The target is a MobA-like NTP transferase domain-containing protein from Candidatus Methanosuratincola. Its binding site combines an exposed strand edge, a neighboring helix and several loops.

Target sequence: MKFIGLVMAGGRGSRLSADVEKPMLSVGKMPMIMRVVSALNRSPSICKAYVAVSPHTPETKRYVLSLAAASVVDTPGFDYHDDMRYAIKKLGNGCFVVVSADLPLLKPGTIEAATAAYNARGKPSLTVVSPLRLFEELGLDPTWVLEIGGEKFVPCGINILDGALIDEPYMEESYFVVDDPSACVNVNTMHDLSVAERLINNRKDNPSL

The starting design is a 77-residue minibinder: MSERFFFLAQQVLRALRNAESLEESSEGDYKVFTLRASTGADDDDDDDEVTIYIKADRKEFDELKRALLRLLRRFRR

All structures and binding effects here are computed, and none has been checked by experiment. Each step changes the incumbent, the best binder so far.

## Step 1: L8E and A15Q

In the binder's first helix, Leu8 rests against the target's Trp144 and Pro155, and Ala15 against its Glu173 and Tyr175. What do L8E and A15Q do together?

Predicted binding is stronger, and both are kept. Glu8 retains leucine's contacts and hydrogen-bonds to target Asn159, while Gln15 hydrogen-bonds to Tyr175. Reaching these polar partners probably helps, though neither change can be credited alone.

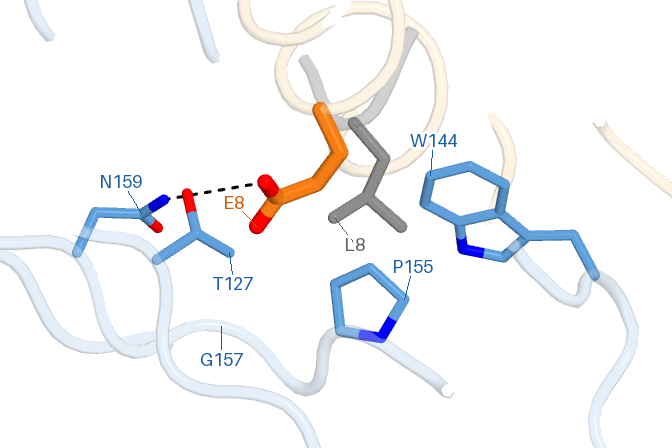
L8E near target Trp144, Pro155 and Asn159, with the old side chain gray, the new one orange and target residues blue. Here and below, any dashes link polar atoms that lie close in one sampled model; the text follows the consensus of the predictions, so the two can differ.

## Step 2: A9I

Binder Ala9, in the same helix, now has no steady target contact. How does A9I fare?

It is expected to enhance affinity and joins the incumbent. Ile9 reaches target Trp144, probably covering more of the indole ring than a methyl group can.

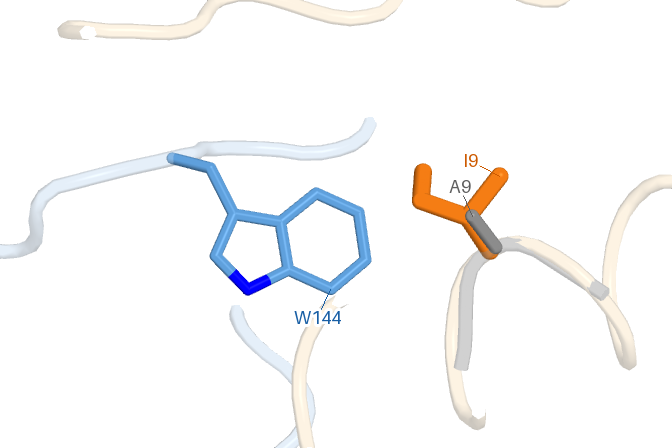
A9I beside target Trp144.

## Step 3: T51I

Thr51, in the binder's third strand, pairs through its backbone with target Glu147. Does T51I matter?

Yes: predicted binding strengthens, and the change is carried forward. Ile51 preserves the backbone hydrogen bond and also leans against Glu147. Isoleucine suits strands and may fit the nonpolar stem of that glutamate.

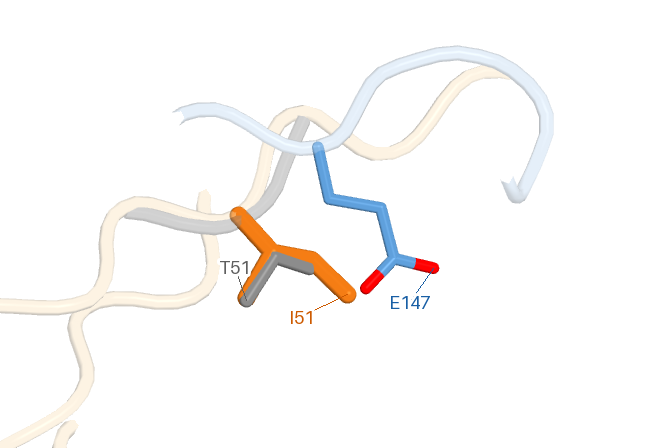
T51I beside target Glu147.

## Step 4: E49P

Earlier in that strand, binder Glu49 only grazes target Glu147, Ile148 and Gly149. What follows from E49P?

Predicted binding is about the same, so the incumbent stays. Pro49 brushes Glu147, and binder Asp48 gains contact with Gly149. The position seems too peripheral to matter much.

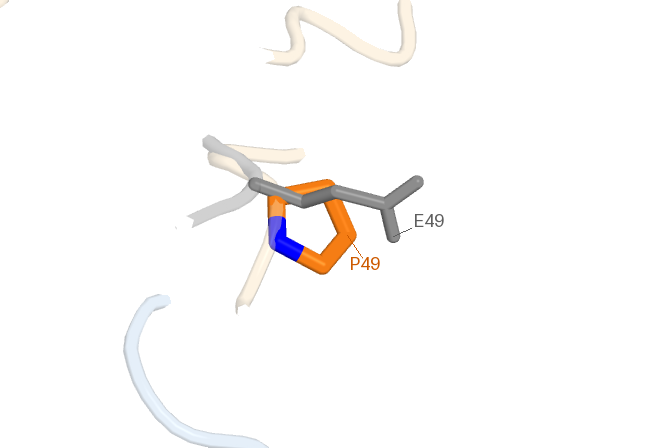
E49P, with no target residue close enough to draw.

## Step 5: Q10R

Gln10, on the binder's first helix, touches and hydrogen-bonds to target His81. What does Q10R bring?

Expected affinity is essentially unchanged, and glutamine remains. Arg10 makes the same kinds of contact, so its extra length and charge apparently add little.

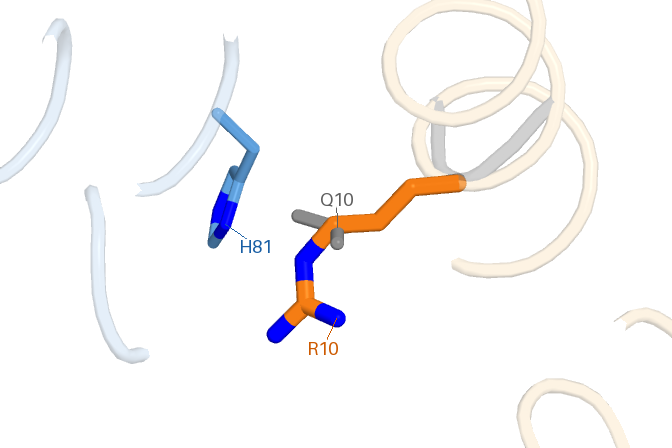
Q10R beside target His81.

## Step 6: F7Y and Q11R

On that helix, Phe7 nestles among target Tyr80, His81, Met84 and Asn159, while binder Gln11 hydrogen-bonds to target Ser125. What happens with F7Y and Q11R?

The pair is expected to reduce affinity and is dropped. Tyr7 loses contact with Asn159, though Arg11 reaches it, adding a hydrogen bond to target Thr127 and a salt bridge to target Glu173. Burying a hydroxyl or a bulky charge may cost more than those bonds return.

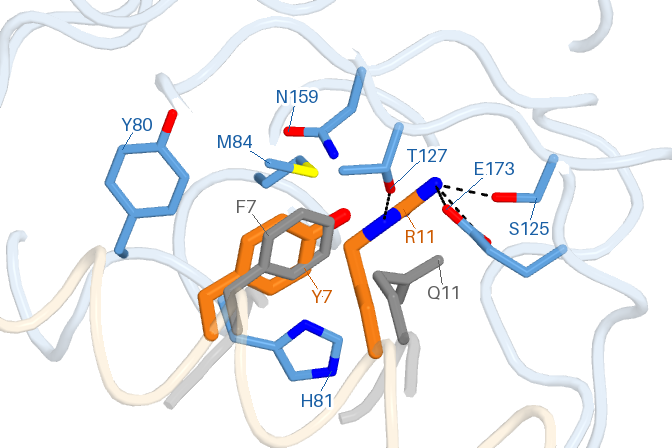
F7Y and Q11R among target Tyr80, His81, Met84, Ser125, Asn159 and Glu173.

## Step 7: R14Y

Binder Arg14, late in the first helix, hydrogen-bonds to the target backbone at Leu165, Ile166 and Glu168, and pairs backbone to backbone with target Met171. How does R14Y compare?

Predicted binding is far weaker, so arginine stays. Tyr14 lies against target Tyr170 without any of those bonds. Arginine can donate to several backbone carbonyls at once, which tyrosine probably cannot replace.

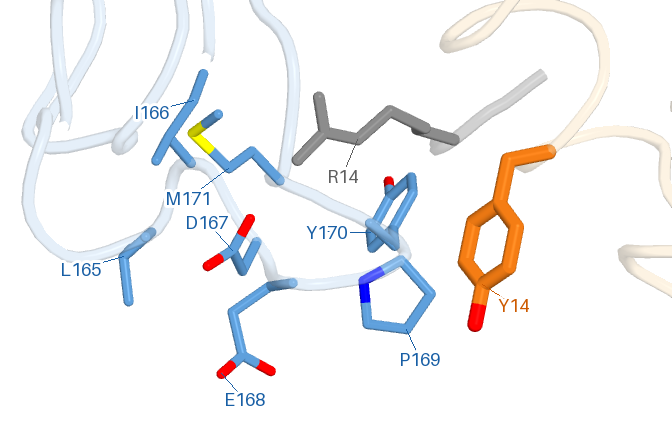
R14Y beside the target loop from Leu165 to Met171.

## Step 8: Q10N and Q11R

Binder Gln10 and Gln11 hydrogen-bond to target His81 and Ser125, respectively. What comes of Q10N with Q11R?

Modeled binding weakens, and neither is kept. The shorter Asn10 loses His81. Arg11 again forms a salt bridge with target Glu173, while binder Arg14's loop bonds rearrange. Either lost reach or a disturbed network could be responsible.

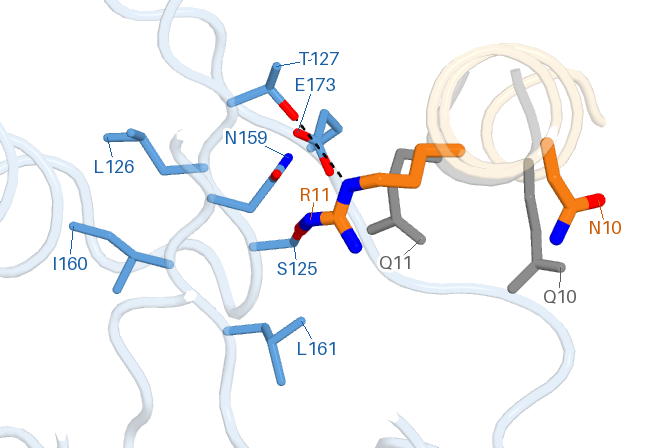
Q10N and Q11R, with target Ser125, Thr127, Asn159 and Glu173.

## Step 9: F7M and Y53M

Binder Phe7 meets the target helix and Asn159. Tyr53, on the binder's third strand, touches target Val145 and Lys152 and hydrogen-bonds to target Glu147. What do F7M and Y53M do?

They are expected to reduce affinity, so the incumbent holds. Met7 loses Asn159, and Met53 loses the Glu147 bond while still pairing with Val145's backbone. Flexible chains may fit less snugly than rings at either position.

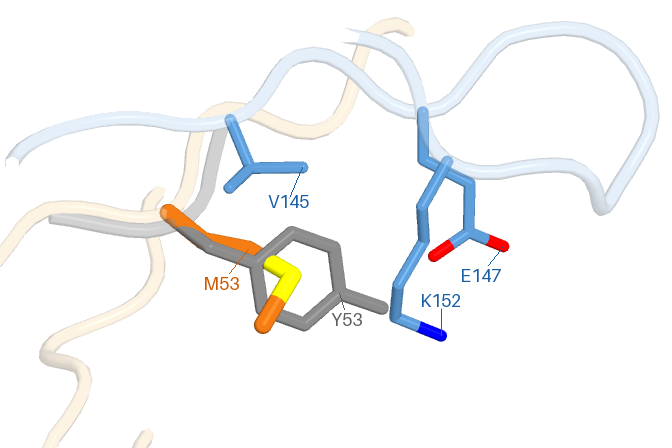
Y53M beside target Val145, Glu147 and Lys152.

## Step 10: L16G and T39V

In the binder's loops, Leu16 skims target Tyr170 and Thr39 has no steady target partner. Do L16G and T39V make a difference?

Predicted binding is stronger, and both enter the incumbent. Neither residue gains a contact. Elsewhere, binder Met1 reaches target Thr143 and Trp144, and binder Ile52 replaces binder Val12 against target Leu146. The binder may settle differently, but the contacts offer no clear explanation.

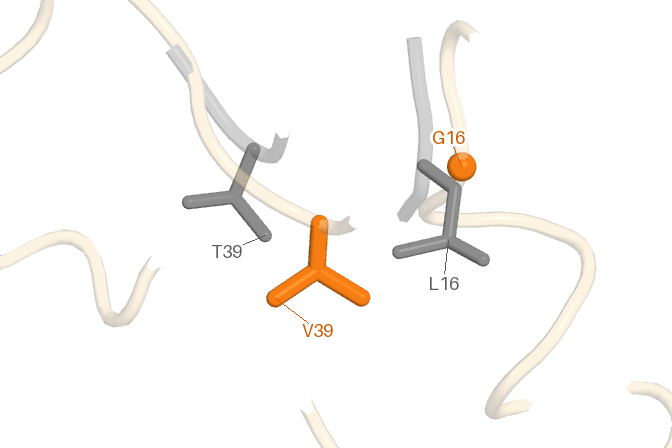
L16G and T39V, with no target residue near enough to show.

## Step 11: D48H

Asp48, in a binder loop, has no lasting contact with the target. What is the effect of D48H?

Predicted affinity stays roughly level, and the change is set aside. His48 finds no steady partner either, which probably explains the indifference.

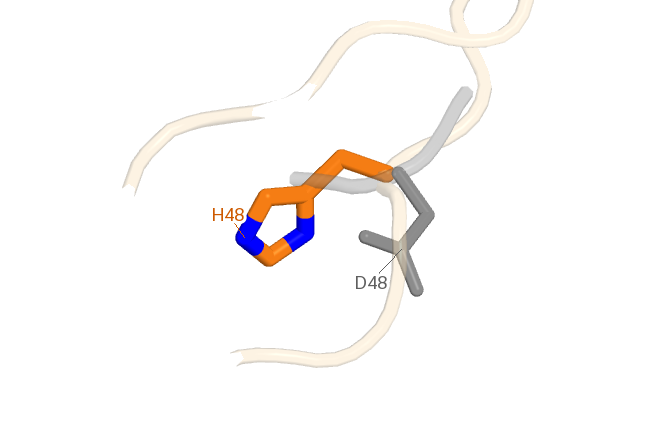
D48H, with no target residue within drawing distance.

## Step 12: R4Q and F7M

Early in the binder's first helix, Arg4 touches target Tyr80, Cys156 and Gly157 and hydrogen-bonds to target Asn186. Binder Phe7 sits nearby, against the target helix and Asn159. How do R4Q and F7M fare?

Weaker predicted binding leaves the incumbent in place. Gln4 loses Cys156 and Asn186, and Met7 again loses Asn159. Both losses plausibly contribute, but their shares cannot be separated.

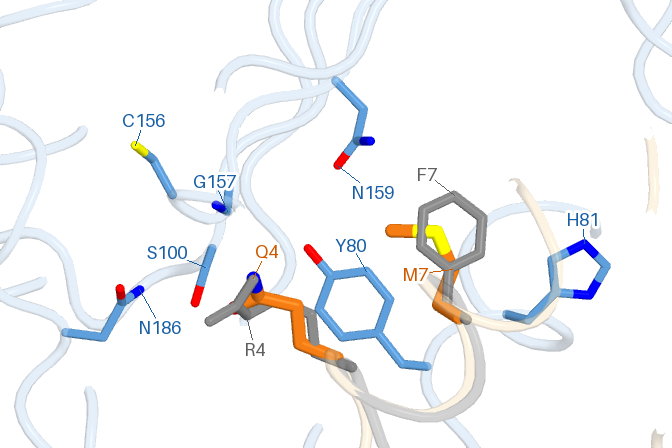
R4Q and F7M near target Tyr80, His81, Cys156, Asn159 and Asn186.

## Step 13: Q11R and Y53R

Binder Gln11 now only brushes target Ser125 and Glu173, while binder Tyr53 lies across target Val145, Glu147 and Lys152. What results from Q11R and Y53R?

This combination is expected to reduce affinity and is discarded. Arg11 bonds to Ser125 and Glu173, but Arg53 keeps only Val145, perhaps repelled by Lys152. Every pair containing Q11R has fared worse, which casts suspicion on it without isolating it.

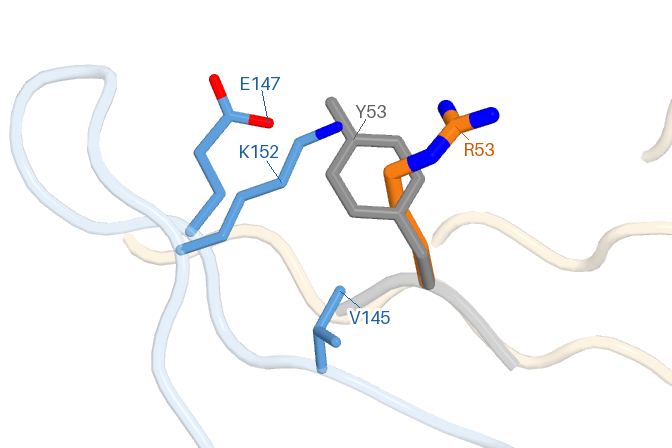
Y53R beside target Val145, Glu147 and Lys152.

## Step 14: E8A and I51M

Binder Glu8 contacts target Trp144, Pro155 and Asn159, and binder Ile51 pairs with target Glu147. Where do E8A and I51M lead?

Predicted binding is far weaker, and both are rejected. The binder cannot be placed reliably, so its new contacts are unknown. Alanine may leave a gap and methionine may favor the strand less, but both ideas are conjecture.

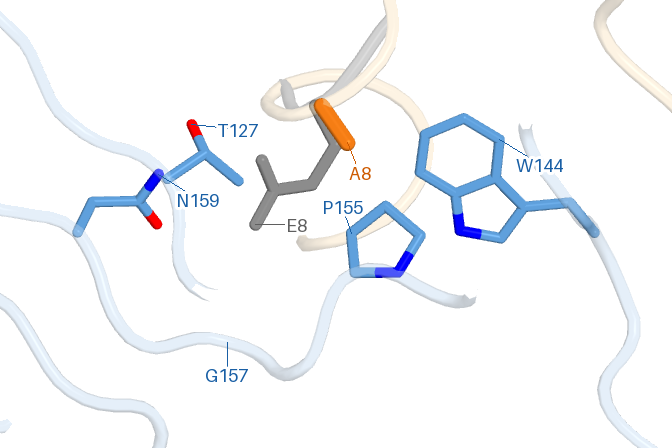
E8A, with target Trp144, Pro155 and Asn159.

## Step 15: E3S and E49P

Glu3, in the binder's first helix, touches target Asp79 and hydrogen-bonds to target Tyr80's backbone. Binder Glu49 grazes target Glu147. What about E3S with E49P?

There is little difference in predicted binding, and neither is adopted. Ser3 preserves the backbone bond and Pro49 remains marginal, suggesting that neither charge is needed.

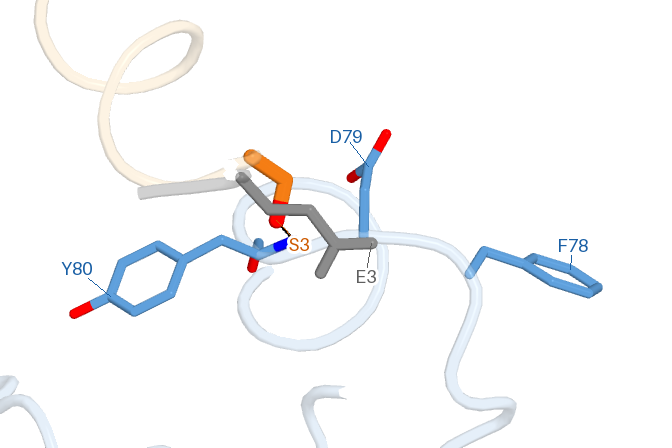
E3S beside target Phe78, Asp79 and Tyr80.

## Step 16: Y53F

Binder Tyr53 hydrogen-bonds to target Glu147 and rests on it, along with the target's Val145 and Lys152. What happens when Y53F removes the hydroxyl?

Expected affinity is comparable, so tyrosine stays. Phe53 loses that bond but retains the packing and backbone pairing, suggesting that the hydroxyl is dispensable.

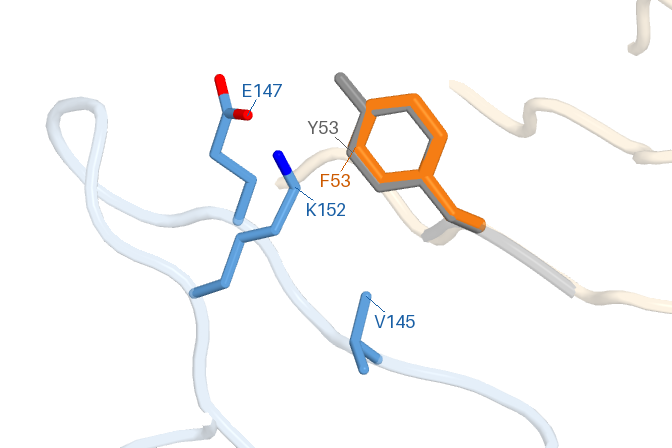
Y53F beside target Val145, Glu147 and Lys152.

## What this target wants

The best design carries L8E, A9I, A15Q, L16G, T39V and T51I: MSERFFFEIQQVLRQGRNAESLEESSEGDYKVFTLRASVGADDDDDDDEVIIYIKADRKEFDELKRALLRLLRRFRR

Its predicted binding is far stronger than the starting design's, and its interface is modeled with confidence.

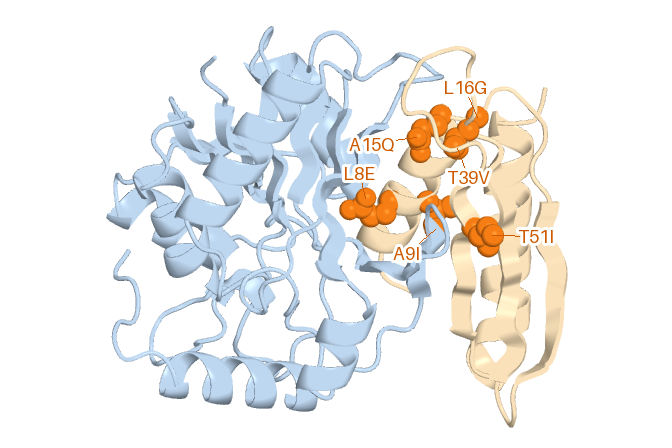
The final complex, with the target pale blue, the binder pale orange and side chains that differ from the start as orange spheres.

The predictions favor a binder strand that pairs through positions 51, 53 and 55 with the target backbone at Glu147, Val145 and Thr143. Isoleucine suits position 51, and an aromatic ring appears to suit 53. Target Trp144 is best surrounded by nonpolar side chains, here binder Phe5, Ile9, Ile52 and Ile54.

On the binder helix, the clearest preference is for Arg14, whose hydrogen-bond donors hold the target loop. Paired changes also support Arg4 reaching target Asn186, Phe7 against the target helix, the polar Glu8 and Gln15, and a side chain at 10 long enough to reach target His81. Binder positions 3, 48 and 49 tolerate the changes tried.

The predictions argue against tyrosine at binder position 14 and, less certainly, against arginine at 11, shorter side chains at 4, 8 or 10, replacing Phe7, methionine at 51 and losing the ring at 53.